The target is a DUF2358 domain-containing protein from Agarivorans, possibly one domain of it: MSITASAPHIVKQLEQFYSELGMAQVERLSDIYADDIEFIDPLHHLHGLQDLRSYFEHLLQNTSQCHFEFHSRLIAEGEFSLTWQMQFAHPKLGNGRILSLDGISHLKFNDKIYYHRDYYDVSAMLHDHIPVIGWLSKKLKNGLAQ

The starting design is a 64-residue minibinder: NEYDFVYDLVKLWLPEVEEYIRLIKRYLDEHPDGPDYDELLRAYEELLRIREEYRAYLEEEARQ

The two are predicted to dock like this:
């Protein structure tokens, strides 16, 4: 029986790249991303490999334990979406505790990825990792509902 | 000058922390005999520490 419903190779390349993210991967960004890559998230809009390289270099130099875990895929012709959790730490934040961020990416490709957009909730991340804020937010919402 | 995920994240978080500080202080002032007062006061003090942590981080990184 020969049923092959595998994801396009670029999807697996991207997942492996981010699951093993490090300076070696940053040197190989051009294996995955087009020269004119448009990379967007809630904080930044980057264009081209030079900007993207600088972004990842700063991320890795200023954080530790940066890791992505991928969960679900939605794959279509020439594009895909991935859900994920990112974990990282920064020595100057929260005495170095692990922070996590859930998100989804939308990517478009031909031979390489030329569009990558991350969606995540910056405020929800704050609420999830500062328990007093999460607790207070719920208290305020319950007060309005009552 | 540079794209910095953590710096820009904290830059967005700081005003939100400051808003919660304002709200909880107002609540504490209005409810000095409330059953949750001590717990809320500890939460307030923790938020002040977090605010100073974020301010110090942003100042240090801005000099970079």
């Amino acid at each position: 029986m020969s049923i092959t419903a595998s994801a396009p190779h670029i999807v697996k390349q991207l997942e492996q790249f981010y699951s093993e993210l490090g300076m070696a991967q940053v040197e190989r960004l051009s294996d995955i991303y087009a020269d004119d890559i448009e990379f967007i998230d809630p904080l930044h809009h980057l264009h081209g490999l030079q900007d993207l390289r600088s972004y990842f270099e700063h991320l890795l130099q200023n954080t530790s334990q940066c890791h992505f875990e991928f969960h679900s895929r939605l794959i279509a012709e020439g594009e895909f979406s991935l859900t994920w959790q990112m974990q990282f730490a920064h020595p100057k934040l929260g005495n170095g505790r692990i922070l996590s961020l859930d998100g989804i990416s939308h990517l478009k490709f031909n031979d390489k990825i030329y569009y990558h957009r991350d969606y995540y909730d910056v405020s929800a991340m704050l609420h999830d990792h500062i328990p007093v804020i999460g607790w207070l937010s719920k208290k305020l919402k319950n007060g309005l509902a009552q | 000058n540079e794209y910095d995920f953590v710096y820009d994240l904290v830059k967005l978080w700081l005003p939100e922390v400051e808003e919660y500080i304002r709200l909880i202080k107002r609540y504490l002032d209005e409810h000095p005999d409330g059953p949750d007062y001590d717990e809320l006061l500890r939460a307030y003090e923790e938020l002040l520490r977090i605010r100073e942590e974020y301010r110090a981080y942003l100042e240090e990184e801005a000099r970079q």

The site is largely hydrophobic. On the target, Leu43 and His44 lie near the strand residues Met86 and Phe88, a loop supplies Lys92 and Leu93, and a mostly helical stretch runs from Val122 to Leu140. The binder meets this surface with two helices. Each round makes substitutions in the template, the best design so far. All structures and outcomes here are computed predictions, untested by experiment.

## Round 1: L12F

Leu12, in the binder's first helix, rests against target Leu43 and Val122. What does L12F do?

It is predicted to strengthen binding and enters the template. Phe12 keeps both partners, and its larger ring probably covers this hydrophobic patch more fully, although the binder's Phe5 and Leu9 give up some contacts.

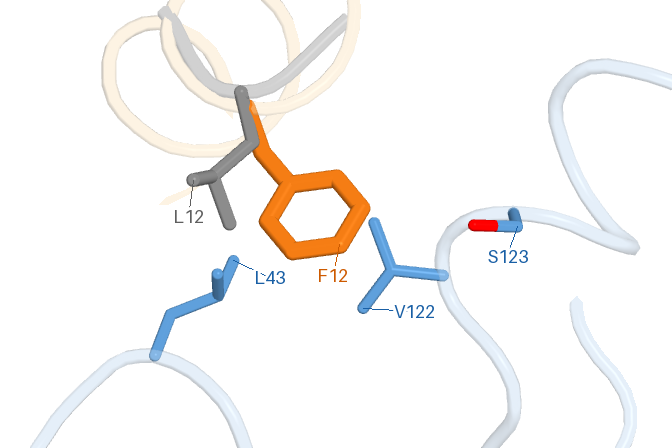
L12F beside target Leu43, Val122 and Ser123, with the old side chain gray, the new one orange and target residues blue. In every panel, a dashed line is a polar contact in that particular model; the description keeps to bonds found in a majority of the models.

## Round 2: D8N

One turn earlier, binder Asp8 touches target Leu43 and hydrogen-bonds to His44. Does removing its charge with D8N matter?

Predicted binding strengthens, and D8N is carried forward. Asn8 preserves both interactions, while binder Tyr3 and Asp4 reach target His58. A neutral amide may be easier than a carboxylate to bury beside a leucine.

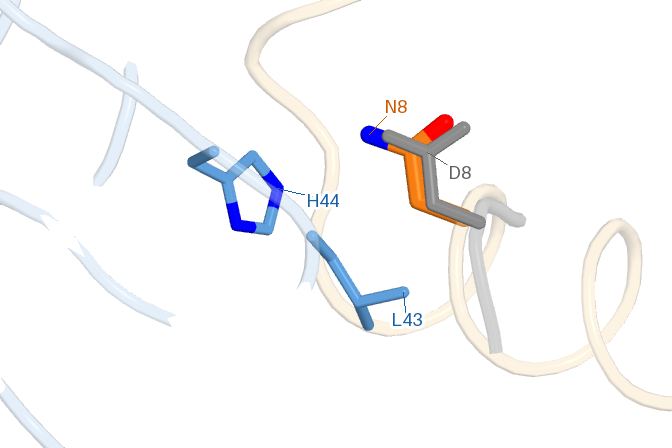
D8N with target Leu43 and His44.

## Round 3: E16N + L40F

Binder Glu16 hydrogen-bonds to target Ser123 and lies against Leu126, while binder Leu40, in the second helix, touches target Trp135. How does E16N + L40F fare?

The pair is predicted to weaken binding, so the template stands. Phe40 adds target Leu136 and Lys139, but the shorter Asn16 loses Ser123 and only grazes Leu126. That loss may outweigh the added packing, though this round cannot separate the two.

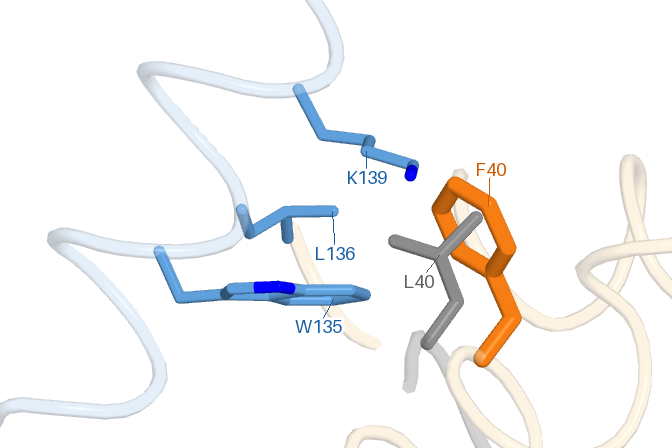
L40F with target Trp135, Leu136 and Lys139.

## Round 4: W13Y

Trp13, in the binder's first helix, hydrogen-bonds to the backbone of target Val122 and contacts Met125 and Leu126. What follows from the smaller ring of W13Y?

Predicted binding hardly changes, and Trp13 stays. Tyr13 keeps the backbone bond, adds one to target His129 and reaches Leu93 and Ile130, but leaves Met125. The gains and losses may roughly cancel.

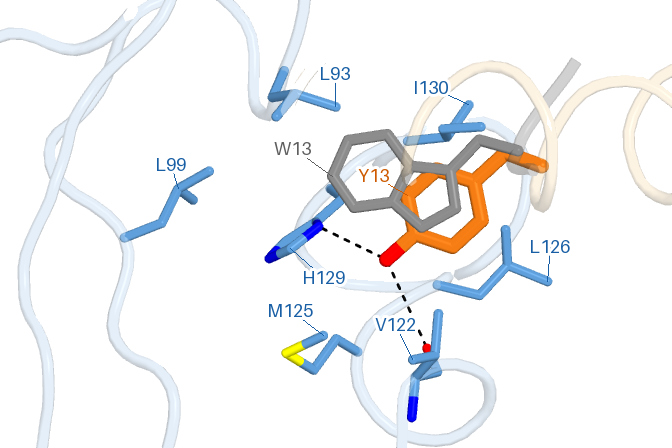
W13Y among target Leu93, Val122, Met125, Leu126, His129 and Ile130.

## Round 5: L9D

In the same helix, binder Leu9 sits among target Leu43, Phe88 and Met125. What happens with L9D?

This substitution is predicted to weaken binding greatly and is dropped. The binder can no longer be placed reliably, so there are no new contacts to describe. The likely cause is the cost of stripping water from a charge among nonpolar side chains.

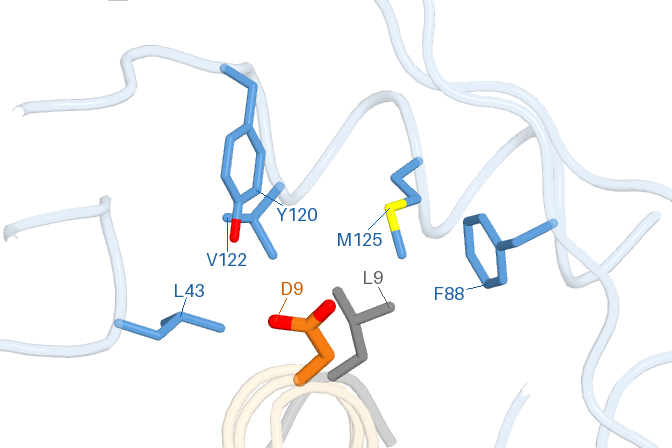
L9D with target Leu43, Phe88 and Met125.

## Round 6: E16N

Binder Glu16 still bonds to target Ser123 and leans on Leu126. What does E16N do alone?

Weaker binding is predicted, and the template keeps Glu16. Asn16 again loses the bond and scarcely reaches Leu126, apparently with nothing in this template to compensate. That could be enough to explain round 3.

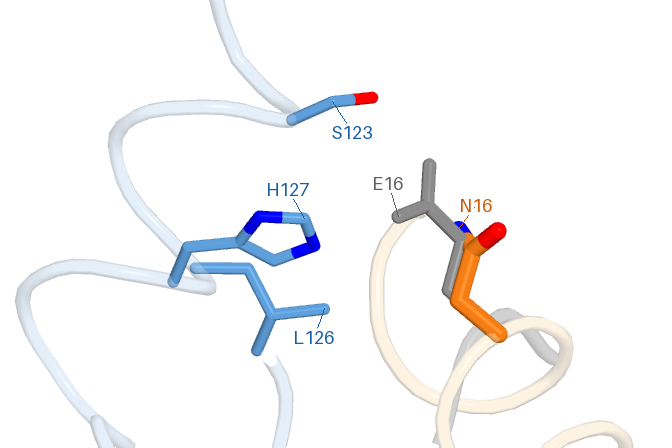
E16N near target Ser123, Leu126 and His127.

## Round 7: I24S + L40F

Ile24, late in the binder's first helix, touches target Leu136, and binder Leu40 touches target Trp135. What comes of I24S + L40F?

Together they are predicted to strengthen binding, and both join the template. Ser24 only brushes Leu136, while Phe40 spans target Trp135, Leu136 and Lys139. The ring plausibly takes over packing that the serine gives up, but neither substitution is tested alone.

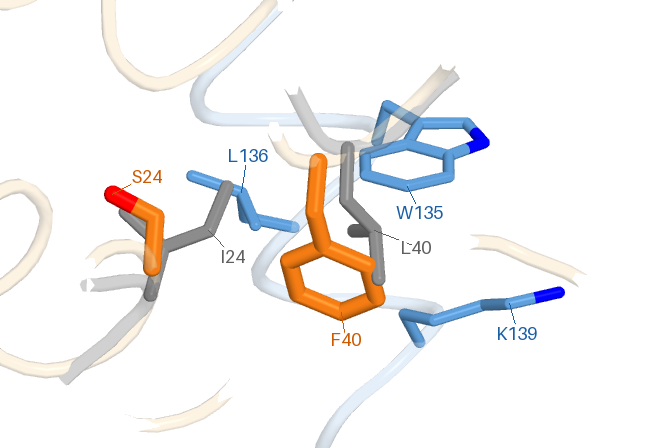
I24S + L40F with target Trp135, Leu136 and Lys139.

## Round 8: R26W

Arg26, in the binder's first helix, has no lasting contact with the target. Does R26W make a difference?

Modelled binding stays about level, and the substitution is left out. Trp26 finds no steady partner either, presumably because this position lies too far from the target.

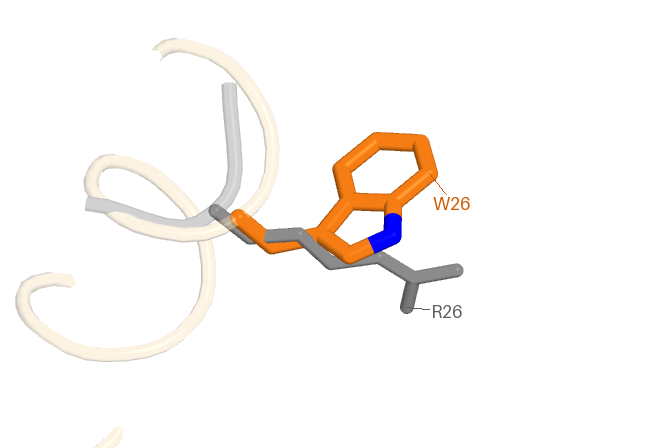
R26W, with no target residue close enough to be drawn.

## Round 9: E53Q

Glu53, in the binder's second helix, hydrogen-bonds to the backbone of target Gly94. What is the effect of E53Q?

Little change in binding is predicted, so Glu53 remains. Gln53 makes no persistent contact, which suggests that the bond is worth little, perhaps because water readily replaces it.

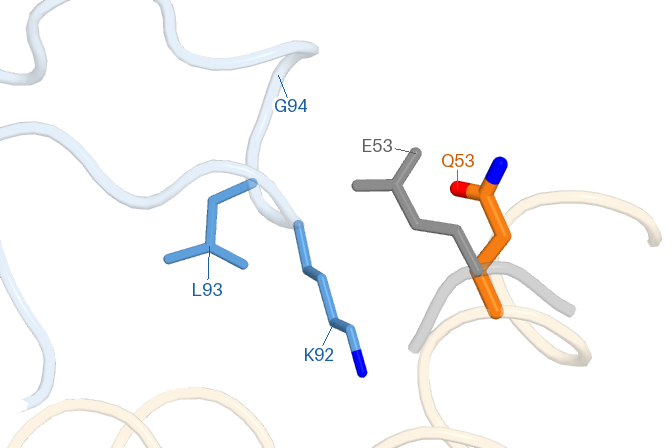
E53Q beside target Lys92, Leu93 and Gly94.

## Round 10: E53G

What if E53G removes that binder side chain, the one bonded to target Gly94, altogether?

Predicted binding is again about the same, and the template is unchanged. Gly53 has no steady target partner. Both variants suggest that this side chain contributes little to the interface.

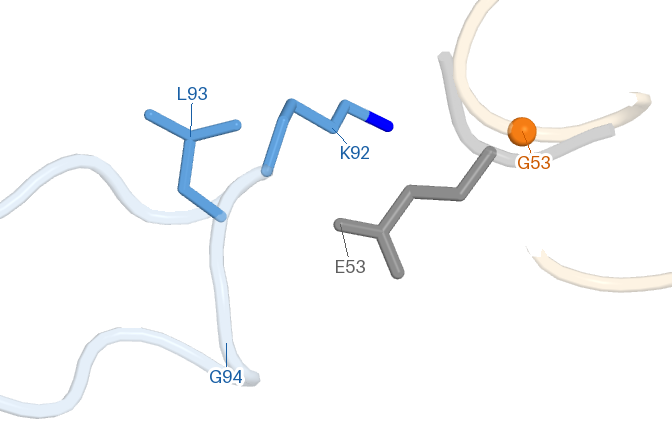
E53G beside target Lys92, Leu93 and Gly94.

## Round 11: Y54I

The binder's next residue, Tyr54, lies against target Leu93. How does Y54I compare?

It is predicted to weaken binding and is set aside. Ile54 loses steady contact with the target. Although hydrophobic, isoleucine is probably too short to bridge the gap that the ring crosses.

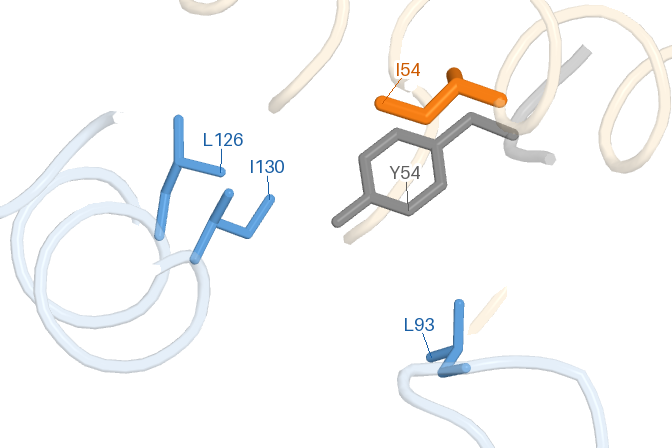
Y54I with target Leu93, Leu126 and Ile130.

## Round 12: Y7F + W13Y

In the first helix, binder Tyr7 has no steady target contact, while Trp13 meets target Val122, Met125 and Leu126. What does Y7F + W13Y bring?

Binding weakens in the prediction, and neither is kept. Phe7 remains unengaged. Tyr13 bonds to the backbones of target Val122 and Leu126, while binder Glu16 loses its bond to target Ser123. That loss may contribute, but the template has changed since round 4, so Y7F cannot be singled out.

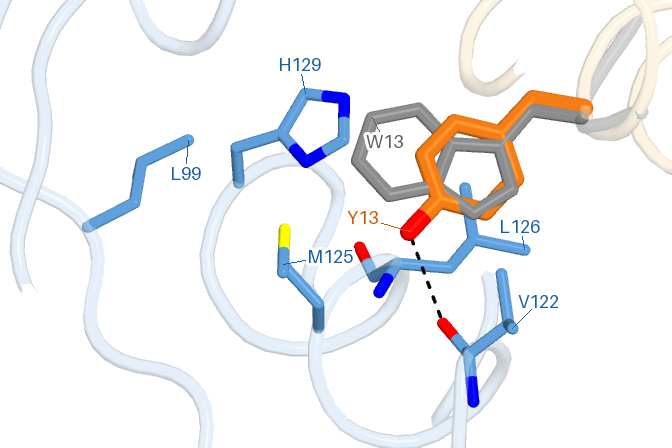
W13Y with target Val122, Met125, Leu126 and His129.

## Round 13: F5N

Early in the first helix, binder Phe5 nestles among target Leu43, His44, Leu59, Met86 and Phe88. What results from F5N?

The substitution is predicted to weaken binding, so Phe5 stays. Asn5 hydrogen-bonds to target Tyr55 but retains only Leu59 of the old partners. A new polar bond seems a poor trade for filling a hydrophobic pocket.

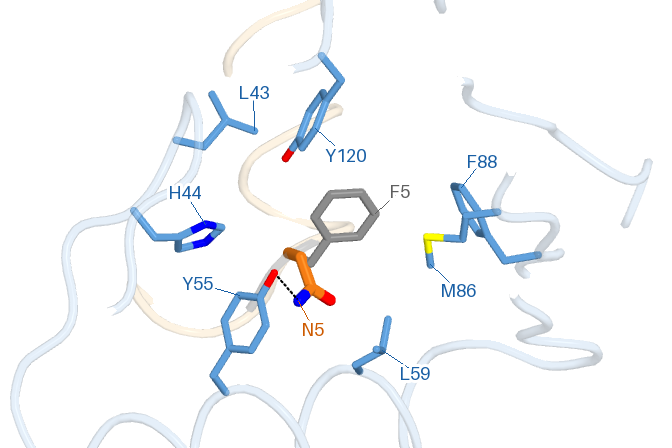
F5N among target Leu43, His44, Tyr55, Leu59, Met86 and Phe88.

## Round 14: N8Y

Binder Asn8 touches target Leu43 and hydrogen-bonds to His44. How does the ring of N8Y fare here?

Predicted binding weakens, and Asn8 is retained. Tyr8 touches both residues but lacks the hydrogen bond. Taken with round 2, this suggests a preference for a compact, neutral side chain that bonds to His44.

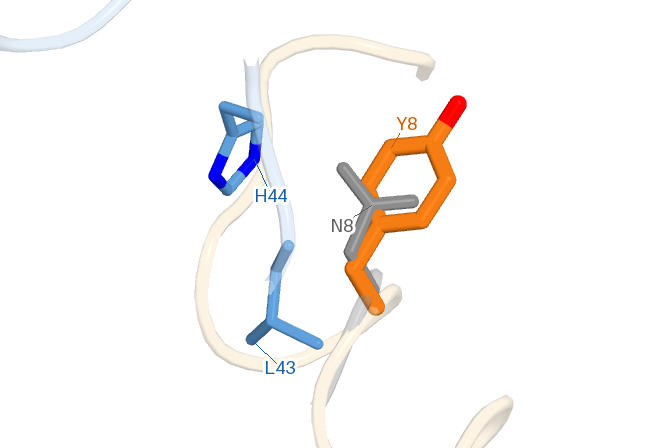
N8Y with target Leu43 and His44.

## Round 15: W13Y + E16N

Binder Trp13 contacts target Val122, Met125 and Leu126, and binder Glu16 contacts target Ser123 and Leu126. What happens when both change, in W13Y + E16N?

The combination is predicted to strengthen binding and becomes the template. Tyr13 hydrogen-bonds to target His129 and touches Leu93, Val122, Leu126 and Ile130. Asn16 now settles against Leu126, and binder Tyr54 bonds to the backbone of target Lys92.

Singly, on an earlier template, W13Y is neutral and E16N unfavorable. Together they may let the binder seat itself differently, giving up the bonds to Val122 and Ser123 for new ones. The substitutions from round 7 could also play a part.

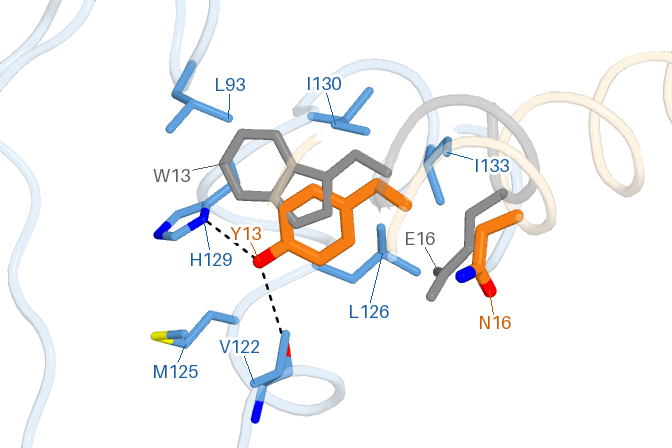
W13Y + E16N with target Leu93, Val122, Leu126, His129 and Ile130.

## Round 16: Y3K

Tyr3, in the binder's opening loop, touches target Leu46 and Ser54 and hydrogen-bonds to Asp51. What does the positive charge of Y3K do?

It leaves predicted binding essentially level and is not adopted. Lys3 touches Leu46 and Asp51 without forming a salt bridge. This loop position may simply tolerate either side chain.

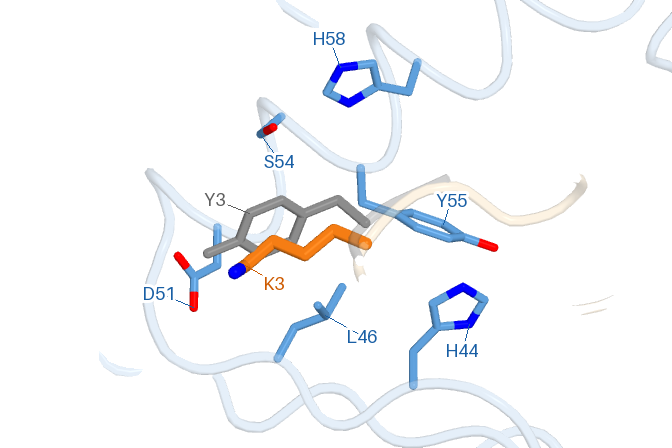
Y3K near target Leu46, Asp51 and Ser54.

## Round 17: I50Y

Ile50, in the binder's second helix, only skims target Ile130 and Val132. What comes of enlarging it with I50Y?

Binding is predicted to weaken sharply, so Ile50 stays. Tyr50 does reach Ile130, but binder Tyr13 loses target Leu93, binder Phe5 loses target Tyr120, and binder Tyr54 loses its bond to target Lys92. The bulk may shift the binder, though the contacts do not fully explain so large an effect.

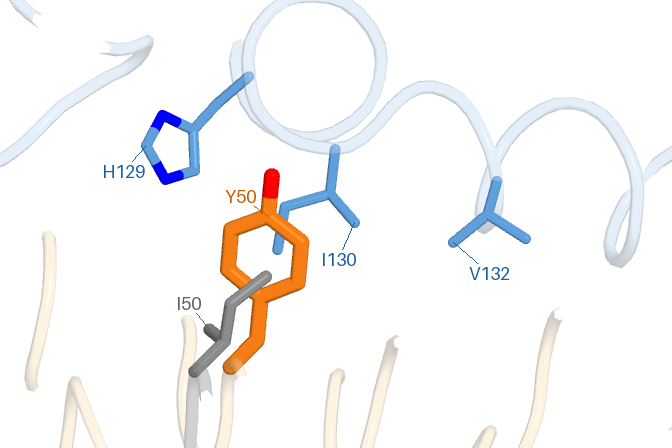
I50Y with target His129, Ile130 and Val132.

## Round 18: E2K + F40L

Glu2, in the binder's opening loop, grazes target His44, while binder Phe40 covers target Trp135, Leu136, Lys139 and Leu140. How does E2K + F40L turn out?

The pair is predicted to weaken binding and is discarded. Lys2 touches target Leu46 and forms a salt bridge with Asp51, but Leu40 retains only Trp135. Lost ring packing would agree with round 7, although Lys2 could share the blame.

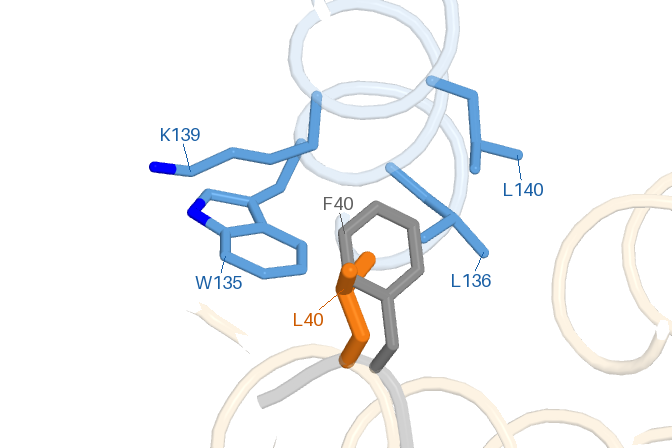
F40L with target Trp135, Leu136, Lys139 and Leu140.

## The resulting design

The best design is the template from round 15, carrying D8N + L12F + W13Y + E16N + I24S + L40F: NEYDFVYNLVKFYLPNVEEYIRLSKRYLDEHPDGPDYDEFLRAYEELLRIREEYRAYLEEEARQ

It is predicted to bind far more strongly than the starting design, and its interface is modelled with confidence.

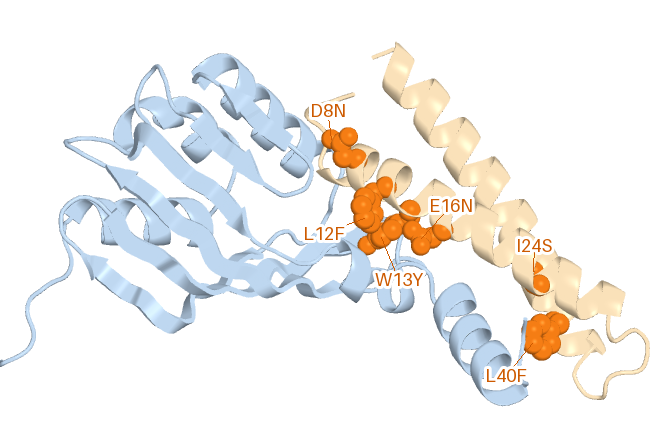
The whole final complex, with the target pale blue, the binder pale orange and side chains that differ from the start as orange spheres.

## What this target wants

The predictions favor a hydrophobic face on the binder's first helix, with Phe5, Leu9 and Phe12 gathered around target Leu43 and a neutral Asn8 bonding to target His44. Further along, binder Tyr13 and Asn16 are favored as a pair, against target Leu126 and, for the tyrosine, His129.

On the second helix, they favor aromatic reach: Tyr54 toward the target loop at Lys92 and Leu93, and Phe40, introduced together with Ser24, against the target helix around Trp135. Binder positions 3, 26 and 53 are indifferent to the substitutions tried.

The predictions argue against a negative charge at binder position 9, a small polar residue at 5, a shorter side chain at 54, a bulky ring at 8 or 50, and Asn16 while Trp13 remains.